The starting design was a 65-residue minibinder set against a rhodanese-related sulfurtransferase. All structures and binding effects described here were computed, and none was measured.

Target: MTNEQQIRRADRTRDGDPQNVPRPLEGEADRTVVETTWGEVQPMQVAAGVATVGELEVIELLDRGAALVDTRVPDSRSGVSLPGAVNIPHEDIVERRGELDPARTTIVFCNGPQCPQSPDAIRKLIDAGYPSSALAYYRGGLHDWATLGFPLAPVRPAS

Starting design: MKIVVKTELIPNGYIRIKAKKIDDDEYKELDIPLIKLSKKFSPSEVLVKFLENGGKKYDPNIILE

Predicted complex (target, then binder):
């Protein structure tokens, strides 16, 4: 683990401005601009044994103590995430799986139904022996969460 | 396509969504029951179909089927 990786991610990481993240309309903060076609539609089921969840299940699972993991790389973020999420980019998820608790449900998401990063993270974890029953796929991700007008929070750096 | 949305929680467990294509002037309105926020539902996919259908009423439960 090098200081260059930590420095690059902590203070000098420039989040991208991806159009697939819904954003306020300029001058009208109560209106949201949503790009509706921005990637390849991901399967409803990512892997055997991994539950796919929607916004209500996310809220219920978090109330019961589930973890919430944002798997986006900096270029796919926009400075915001779901409240309580910890960012572990999908490329790092296996190396950093010790930060996860397999005795608790971990909700895994990225930008939404056209984002491959959380499906990739889930498949990598399972291939590395992580229990599939401990994972939940929030397919709607940042995109659907923000489209519905649910609250957002600043991205929480995990490294 | 780009759309513009505004959402509001309304009584009896609904989300009211006003939406339009970015270049249109008129918003169309759709009320979605909160209980439909599930793994089989995507707000953006439903809104695209709704707006492509001229903002005419369509049961959100069957749009994804």
């Amino acid at each position: 683990m090098t200081n260059e990786q930590q420095i690059r991610r902590a203070d000098r990481t420039r989040d991208g401005d991806p159009q697939n993240v819904p954003r306020p309309l300029e001058g009208e903060a109560d209106r949201t601009v949503v790009e509706t076609t921005w990637g390849e539609v991901q399967p409803m089921q990512v892997a055997a044994g991994v539950a796919t969840v929607g916004e209500l299940e996310v809220i219920e699972l978090l109330d019961r103590g589930a973890a919430l993991v944002d798997t986006r790389v900096p270029d796919s973020r926009s400075g915001v995430s779901l409240p309580g999420a910890v960012n572990i980019p999908h490329e790092d998820i296996v190396e950093r799986r010790g930060e996860l608790d397999p005795a608790r449900t971990t909700i895994v998401f990225c930008n939404g139904p056209q984002c491959p990063q959380s499906p990739d993270a889930i498949r990598k974890l399972i291939d590395a022996g992580y229990p599939s029953s401990a994972l939940a796929y929030y397919r709607g991700g940042l995109h659907d969460w923000a489209t519905l007008g649910f609250p957002l929070a600043p991205v929480r750096p995990a490294s | 396509m780009k759309i513009v949305v505004k959402t509001e929680l309304i009584p009896n467990g609904y989300i009211r969504i006003k939406a339009k294509k970015i270049d249109d002037d008129e918003y169309k309105e759709l009320d979605i029951p909160l209980i439909k926020l599930s793994k089989k539902f995507s707000p953006s996919e439903v809104l695209v179909k709704f707006l492509e259908n001229g903002g005419k009423k369509y049961d959100p439960n069957i749009i994804l089927e």

The binder's first strand paired with the target's Thr32–Thr36 stretch through backbone hydrogen bonds. Binder Thr7, Ile15, Leu37 and Pro43 gathered around target Leu148 and Phe150, while binder Ser42 and Ser44 hydrogen-bonded to target Asp144. Each variant was made from, and compared with, the incumbent, the best design up to that point. Substitutions always refer to the binder.

## Variant 1: positions 5 and 47

Val5→His changed a strand residue that paired with and packed on target Thr32, and Leu47→Ser changed one that grazed target Thr147. The pair was predicted to diminish binding. The binder adopted a different pose, with His5 paired to target Thr36 and Ser47 making no lasting contact. Losing these hydrophobic side chains may have unsettled the strand's register.

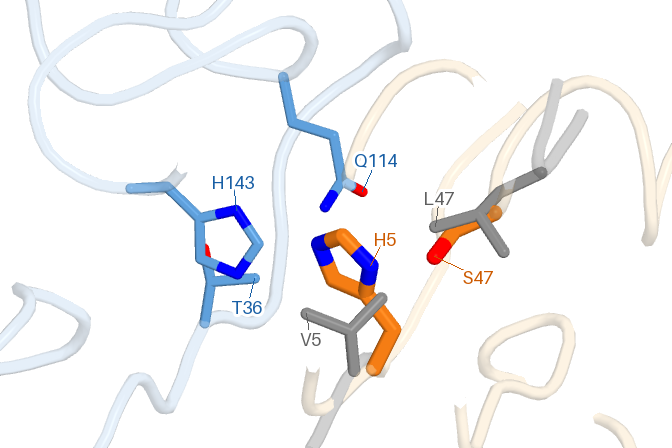
Val5→His and Leu47→Ser near target Thr36, Gln114 and His143, with the old binder overlaid on the new pose, old side chains gray, new ones orange and target residues blue. Each close-up shows one of several predicted models, with close polar atoms joined by dashes; some don't hold up in repeat predictions, and the text doesn't count them.

## Variant 2: position 27

Tyr27→Trp replaced a ring that packed on target Arg31 and hydrogen-bonded to it. Expected affinity was essentially unchanged, and the incumbent stayed. Trp27 kept the packing without the bond, suggesting that an aromatic face against the arginine mattered more than the hydroxyl.

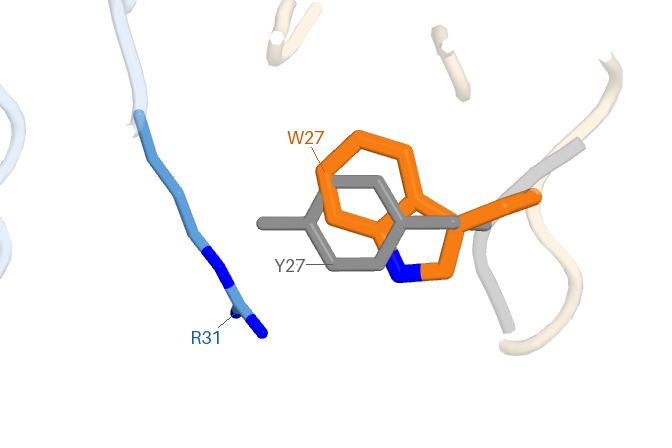
Tyr27→Trp beside target Arg31.

## Variant 3: positions 7 and 43

Thr7→Tyr came with Pro43→Leu. Thr7 had packed on target Leu148 and bonded to its backbone, and Pro43 had rested on target Asp144 and Leu148. This variant was expected to reduce affinity sharply. Both new residues still reached Leu148, but binder Ser42 and Ser44 lost their hydrogen bonds to Asp144. The added bulk probably displaced the start of the binder's helix.

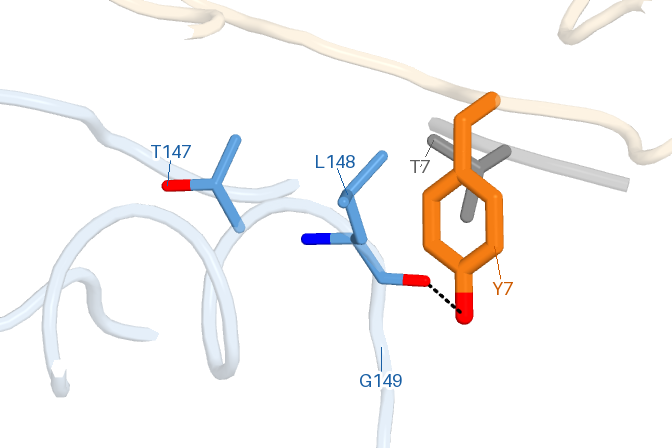
Thr7→Tyr with target Thr147, Leu148 and Gly149.

## Variant 4: positions 6 and 21

Lys6→Ala removed a side chain that formed a salt bridge with target Asp30 but lay near the positive charge of target Arg31. Lys21→Phe changed a residue with no steady target contact. Together they were predicted to boost binding, and the variant became the incumbent.

Ala6 packed on Arg31, binder Lys2 gained contact with target Glu35, and binder Val5 reached target Thr147. Relief of charge repulsion may have outweighed the lost salt bridge. Phe21 stayed off the interface, though an indirect contribution could not be excluded.

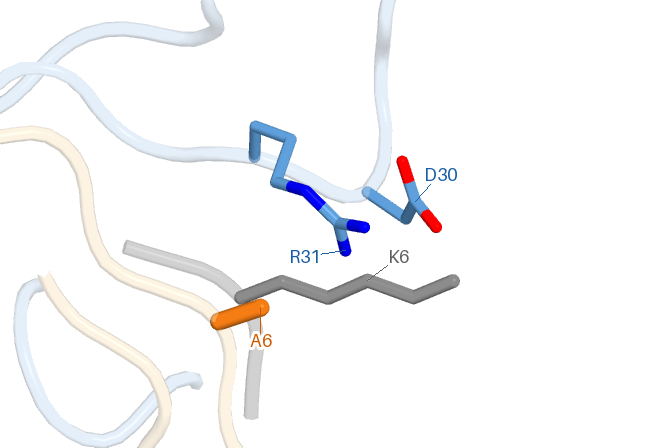
Lys6→Ala beside target Asp30 and Arg31.

## Variant 5: positions 3 and 6

Ile3→Trp was combined with Ala6→Gln. Ile3 had paired with target Val34 and packed on Val34 and Thr36, while Ala6 had lain against target Arg31. Predicted binding was greatly diminished. Trp3 kept the same partners and Gln6 bonded to target Asp30, but the backbone of binder Met1 lost its bond to target Glu35. Larger side chains may have strained the strand pairing.

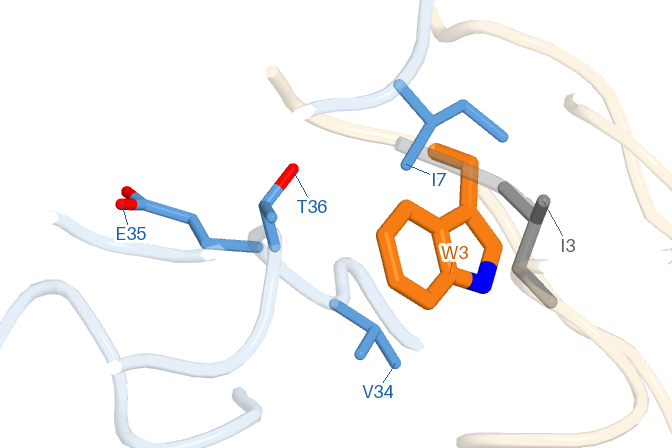
Ile3→Trp among target Ile7, Val34, Glu35 and Thr36.

## Variant 6: positions 5 and 17

Val5→Ser altered the residue paired with target Thr32 and packed on Thr147, while Ile17→Val shortened one that brushed target Leu148. A large reduction in affinity was expected. The pose shifted, Ser5 lost steady contact, and binder Ile3, Ala6 and Thr7 each lost an interaction, although Val17 reached target Val34. As with histidine, a polar replacement for the strand-favoring valine seemed to anchor the binder poorly.

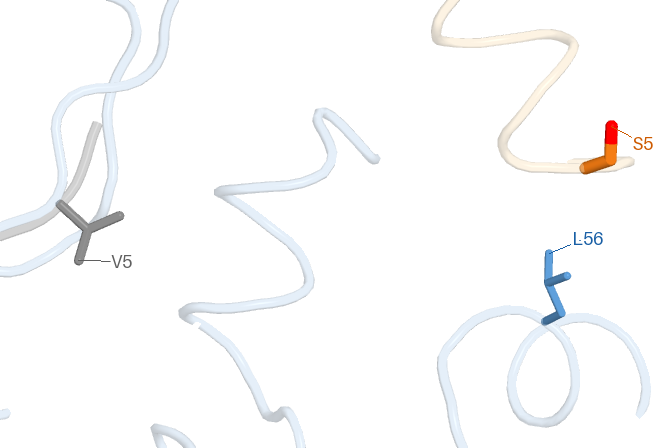
Val5→Ser with target Leu56, the old binder overlaid on the new pose.

## Variant 7: position 39

Lys39→Gly removed a loop side chain that had initially packed on target Thr52 and Val53 but had no steady contact in the incumbent. This single substitution was expected to enhance affinity and was carried forward.

The Gly39 backbone bonded to target Glu57, binder Leu37 formed a backbone bond with target Leu56, and binder Ser44 gained bonds to target His143 and Asp144. Glycine's small size and flexibility probably let the loop settle closer.

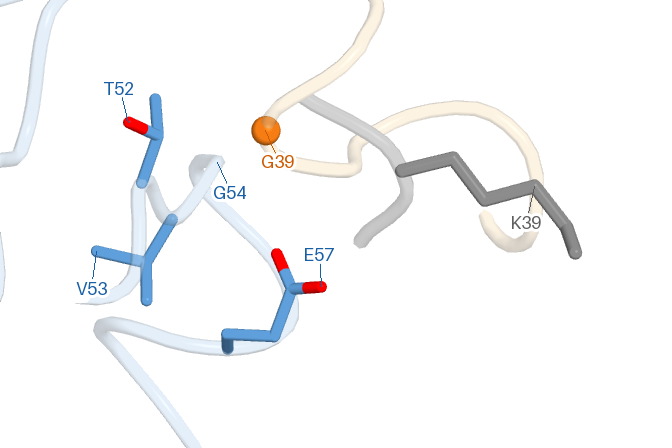
Lys39→Gly near target Thr52, Val53, Gly54 and Glu57, the old binder overlaid on the new pose.

## Variant 8: position 44

Ser44→Thr added a methyl group to the residue bonded to target His143 and Asp144. Predicted binding held about level, so serine remained. Thr44 kept the Asp144 bonds, packed on His143 in place of bonding to it, and bonded to target Thr147. Either small hydroxyl side chain apparently suited the site.

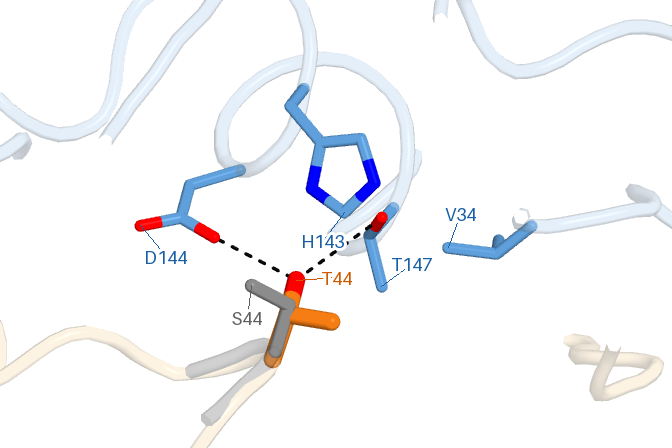
Ser44→Thr among target Val34, His143, Asp144 and Thr147.

## Variant 9: positions 22 and 43

Ile22→Leu changed a residue at the fringe of target Val33, and Pro43→Ala changed one packed on target Glu55, Asp144 and Leu148. Neither a clear gain nor a clear loss in affinity was expected, and the incumbent stood. Leu22 only skimmed target Leu25. Ala43 kept the Asp144 and Leu148 packing, and its backbone bonded to Asp144. Compactness may have mattered more here than the proline ring.

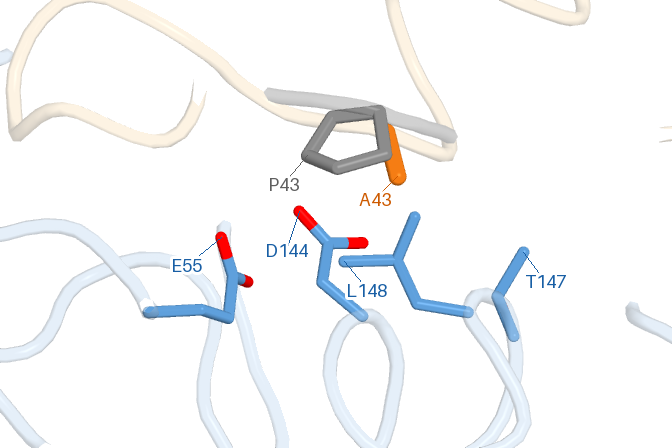
Pro43→Ala with target Glu55, Asp144, Thr147 and Leu148.

## Variant 10: positions 1 and 15

Met1→Leu accompanied Ile15→Phe. Met1 had bonded through its backbone to target Glu35 and Thr36, and Ile15 had packed on target Leu148. The combination was expected to reduce affinity. Leu1 kept those bonds and Phe15 added contact with target Phe150, while binder Thr7 switched its hydrogen bond from Leu148 to target Thr147. These contacts did not clearly explain the loss.

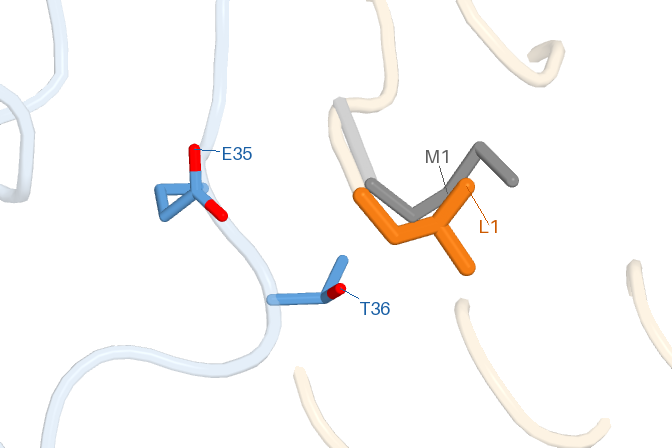
Met1→Leu beside target Glu35 and Thr36.

## Variant 11: positions 7 and 45

Thr7→Ser trimmed the residue that bonded to and packed on target Leu148. Glu45→Pro replaced a helix residue that packed on target Pro113 and formed a salt bridge with target Arg139. Binding was predicted to get a boost, and both substitutions entered the incumbent.

Ser7 still packed on Leu148 but bonded to the target Thr147 backbone, and Pro45 made no steady contact. Binder Ile15 and Leu37 gained packing on target Phe150, and binder Lys40 on target Met44. The bonds to target Leu56, Glu57 and His143 disappeared. Better hydrophobic packing, or proline stiffening the helix's first turn, may have compensated, but neither substitution was tested alone.

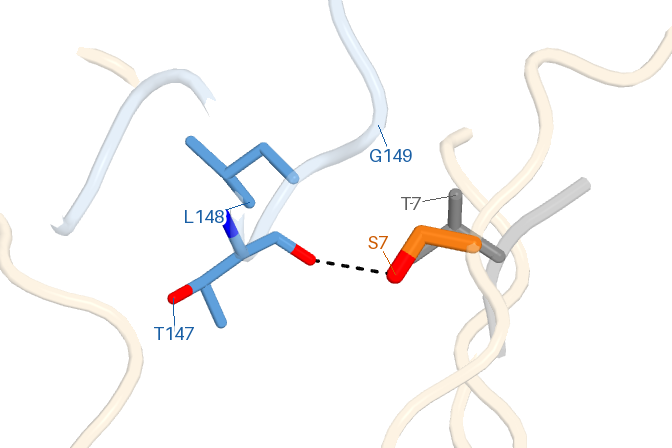
Thr7→Ser with target Thr147, Leu148 and Gly149.

## Variant 12: positions 15 and 64

Ile15→Met was paired with Leu64→Val. Ile15 had packed on target Leu148 and Phe150, while Leu64 had packed on target Val41 and Pro113 and bonded through its backbone to target Arg139. The prediction was for diminished binding. Met15 retained both partners, but Val64 had no steady contact, and binder Leu37 left target Glu55. Valine was perhaps too short to hold the tail in place.

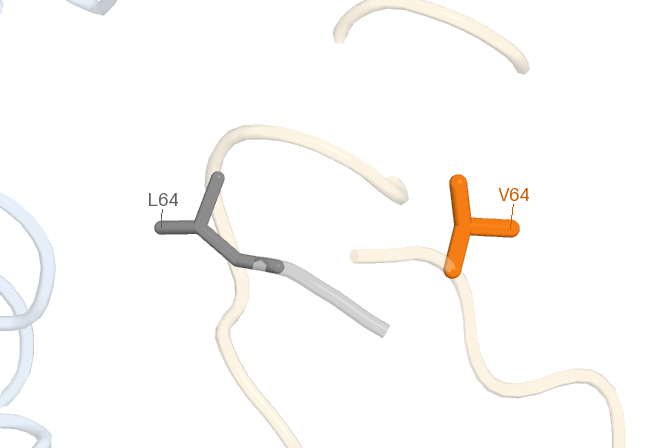
Leu64→Val, with the old binder overlaid on the new pose and no target residue close enough to draw.

## Variant 13: positions 27 and 48

Tyr27→Val removed the ring that packed on and bonded to target Arg31, and Val48→Thr put a hydroxyl on a residue packed against target Thr36. Expected affinity fell steeply. The pose shifted and Thr48 bonded to target Asp144, while neither Val27 nor binder Ala6 held Arg31. Since tryptophan had been tolerated at 27, losing the ring was a plausible cause, though the added polarity at 48 may also have hurt.

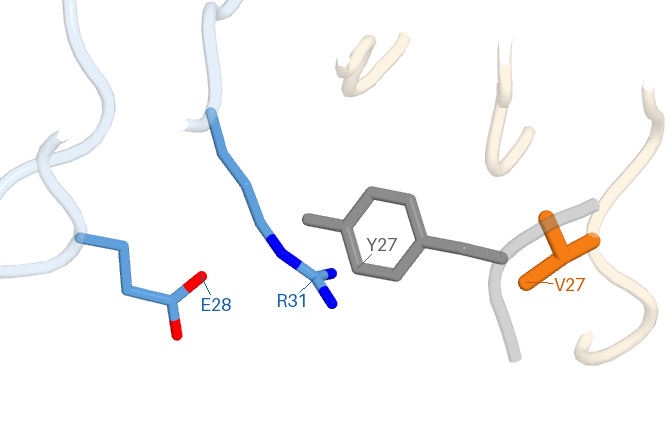
Tyr27→Val near target Glu28 and Arg31.

## Variant 14: positions 37 and 39

Leu37→Phe enlarged a residue packed on target Glu55, Leu148 and Phe150. Gly39→Leu added a side chain where the loop passed lightly over target Met44, Thr52–Gly54 and Glu57. The pair was predicted to diminish binding severely. Leu39 reached Thr52 and Val53, but Phe37 kept only Leu148, binder Ile15 lost Phe150, and binder Leu64 lost its bond to target Arg139. Crowding in the loop probably disturbed the neighboring hydrophobic cluster.

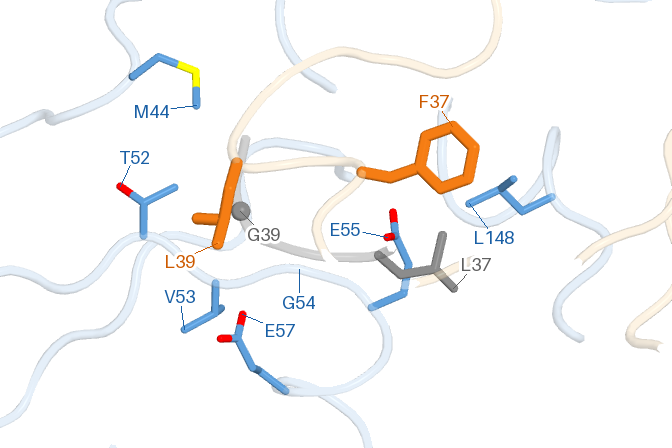
Leu37→Phe and Gly39→Leu among target Met44, Thr52, Val53, Gly54, Glu55, Glu57 and Leu148.

## Variant 15: positions 38 and 63

Ser38→His and Ile63→Lys both changed lightly engaged residues, the first near target Val53, Gly54 and Glu57, the second near target Met44. Affinity was expected to be much reduced. His38 packed on and bonded to Glu57, but Lys63 made no lasting contact, binder Leu64 lost its bond to target Arg139, and binder Ala6 left target Arg31. Bulk in the loop or charge in the tail could have been responsible.

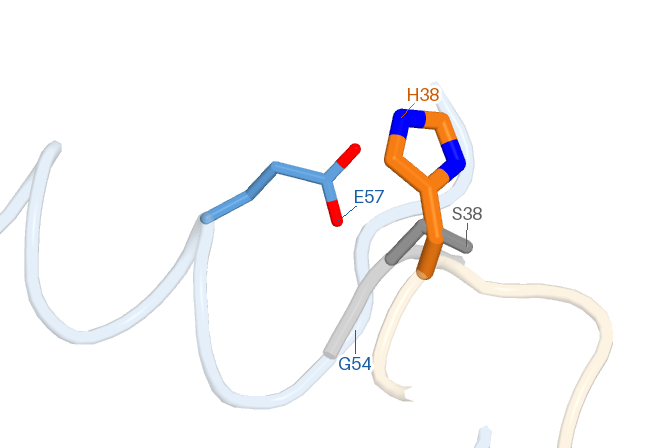
Ser38→His beside target Gly54 and Glu57.

## Variant 16: positions 38 and 41

Ser38→Ile changed the same loop serine near target Glu57, and Phe41→Tyr modified a ring that grazed target Asp144 and Leu148. Together they were predicted to diminish binding substantially. Ile38 packed on Glu57, and the loop regained backbone bonds to target Leu56 and Glu57. However, Tyr41 had no steady contact, and binder Lys40, Ser42 and Pro43 lost interactions with target Met44, Asp144 and Thr147, respectively. The loop seemed to gain its new contacts at the expense of the helix's seating.

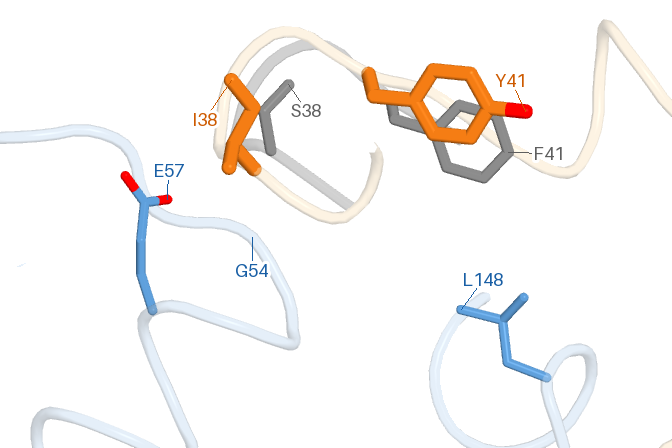
Ser38→Ile and Phe41→Tyr with target Gly54, Glu57 and Leu148.

## The resulting design

The best design overall was variant 11, carrying Lys6→Ala, Thr7→Ser, Lys21→Phe, Lys39→Gly and Glu45→Pro. It was expected to enhance affinity greatly over the start, and its interface was modelled with confidence.

Final design: MKIVVASELIPNGYIRIKAKFIDDDEYKELDIPLIKLSGKFSPSPVLVKFLENGGKKYDPNIILE

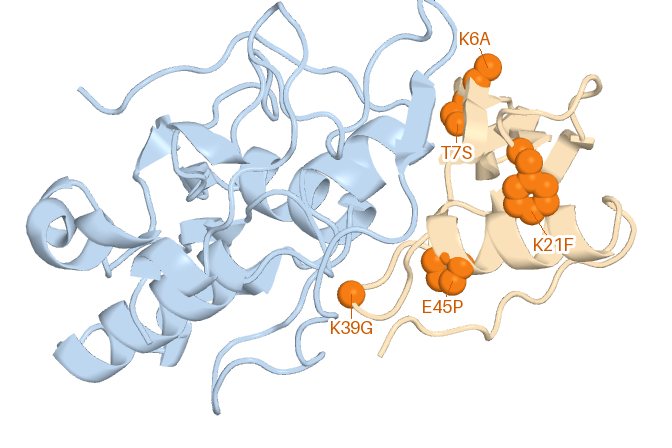
The whole final complex, with the target pale blue, the binder pale orange and side chains that differ from the start as orange spheres.

## What the predictions favored

The predictions favored a binder strand paired along target Thr32–Thr36, with branched hydrophobic residues at binder positions 3 and 5. Target Arg31 was best met by alanine at 6 and an aromatic ring at 27. Target Leu148 and Phe150 suited Ile15 and Leu37 from the binder, flanked by a small hydroxyl residue at 7 and proline or alanine at 43. Near target Asp144, the favored binder residues were serine at 42 and serine or threonine at 44. Binder Val48 covered target Thr36, and binder Leu64 held the tail against target Val41 and Pro113.

The clearest single lesson was glycine at binder position 39, the only substitution predicted to boost binding on its own. Most other preferences were inferred from pairs. These argued against polar residues at binder position 5, a positive charge beside target Arg31, a shorter side chain at 64, and extra bulk at 3, 7, 37–39 or 43. Added hydrogen bonds did not reliably help, and both salt bridges that were substituted away proved dispensable in variants predicted to bind better.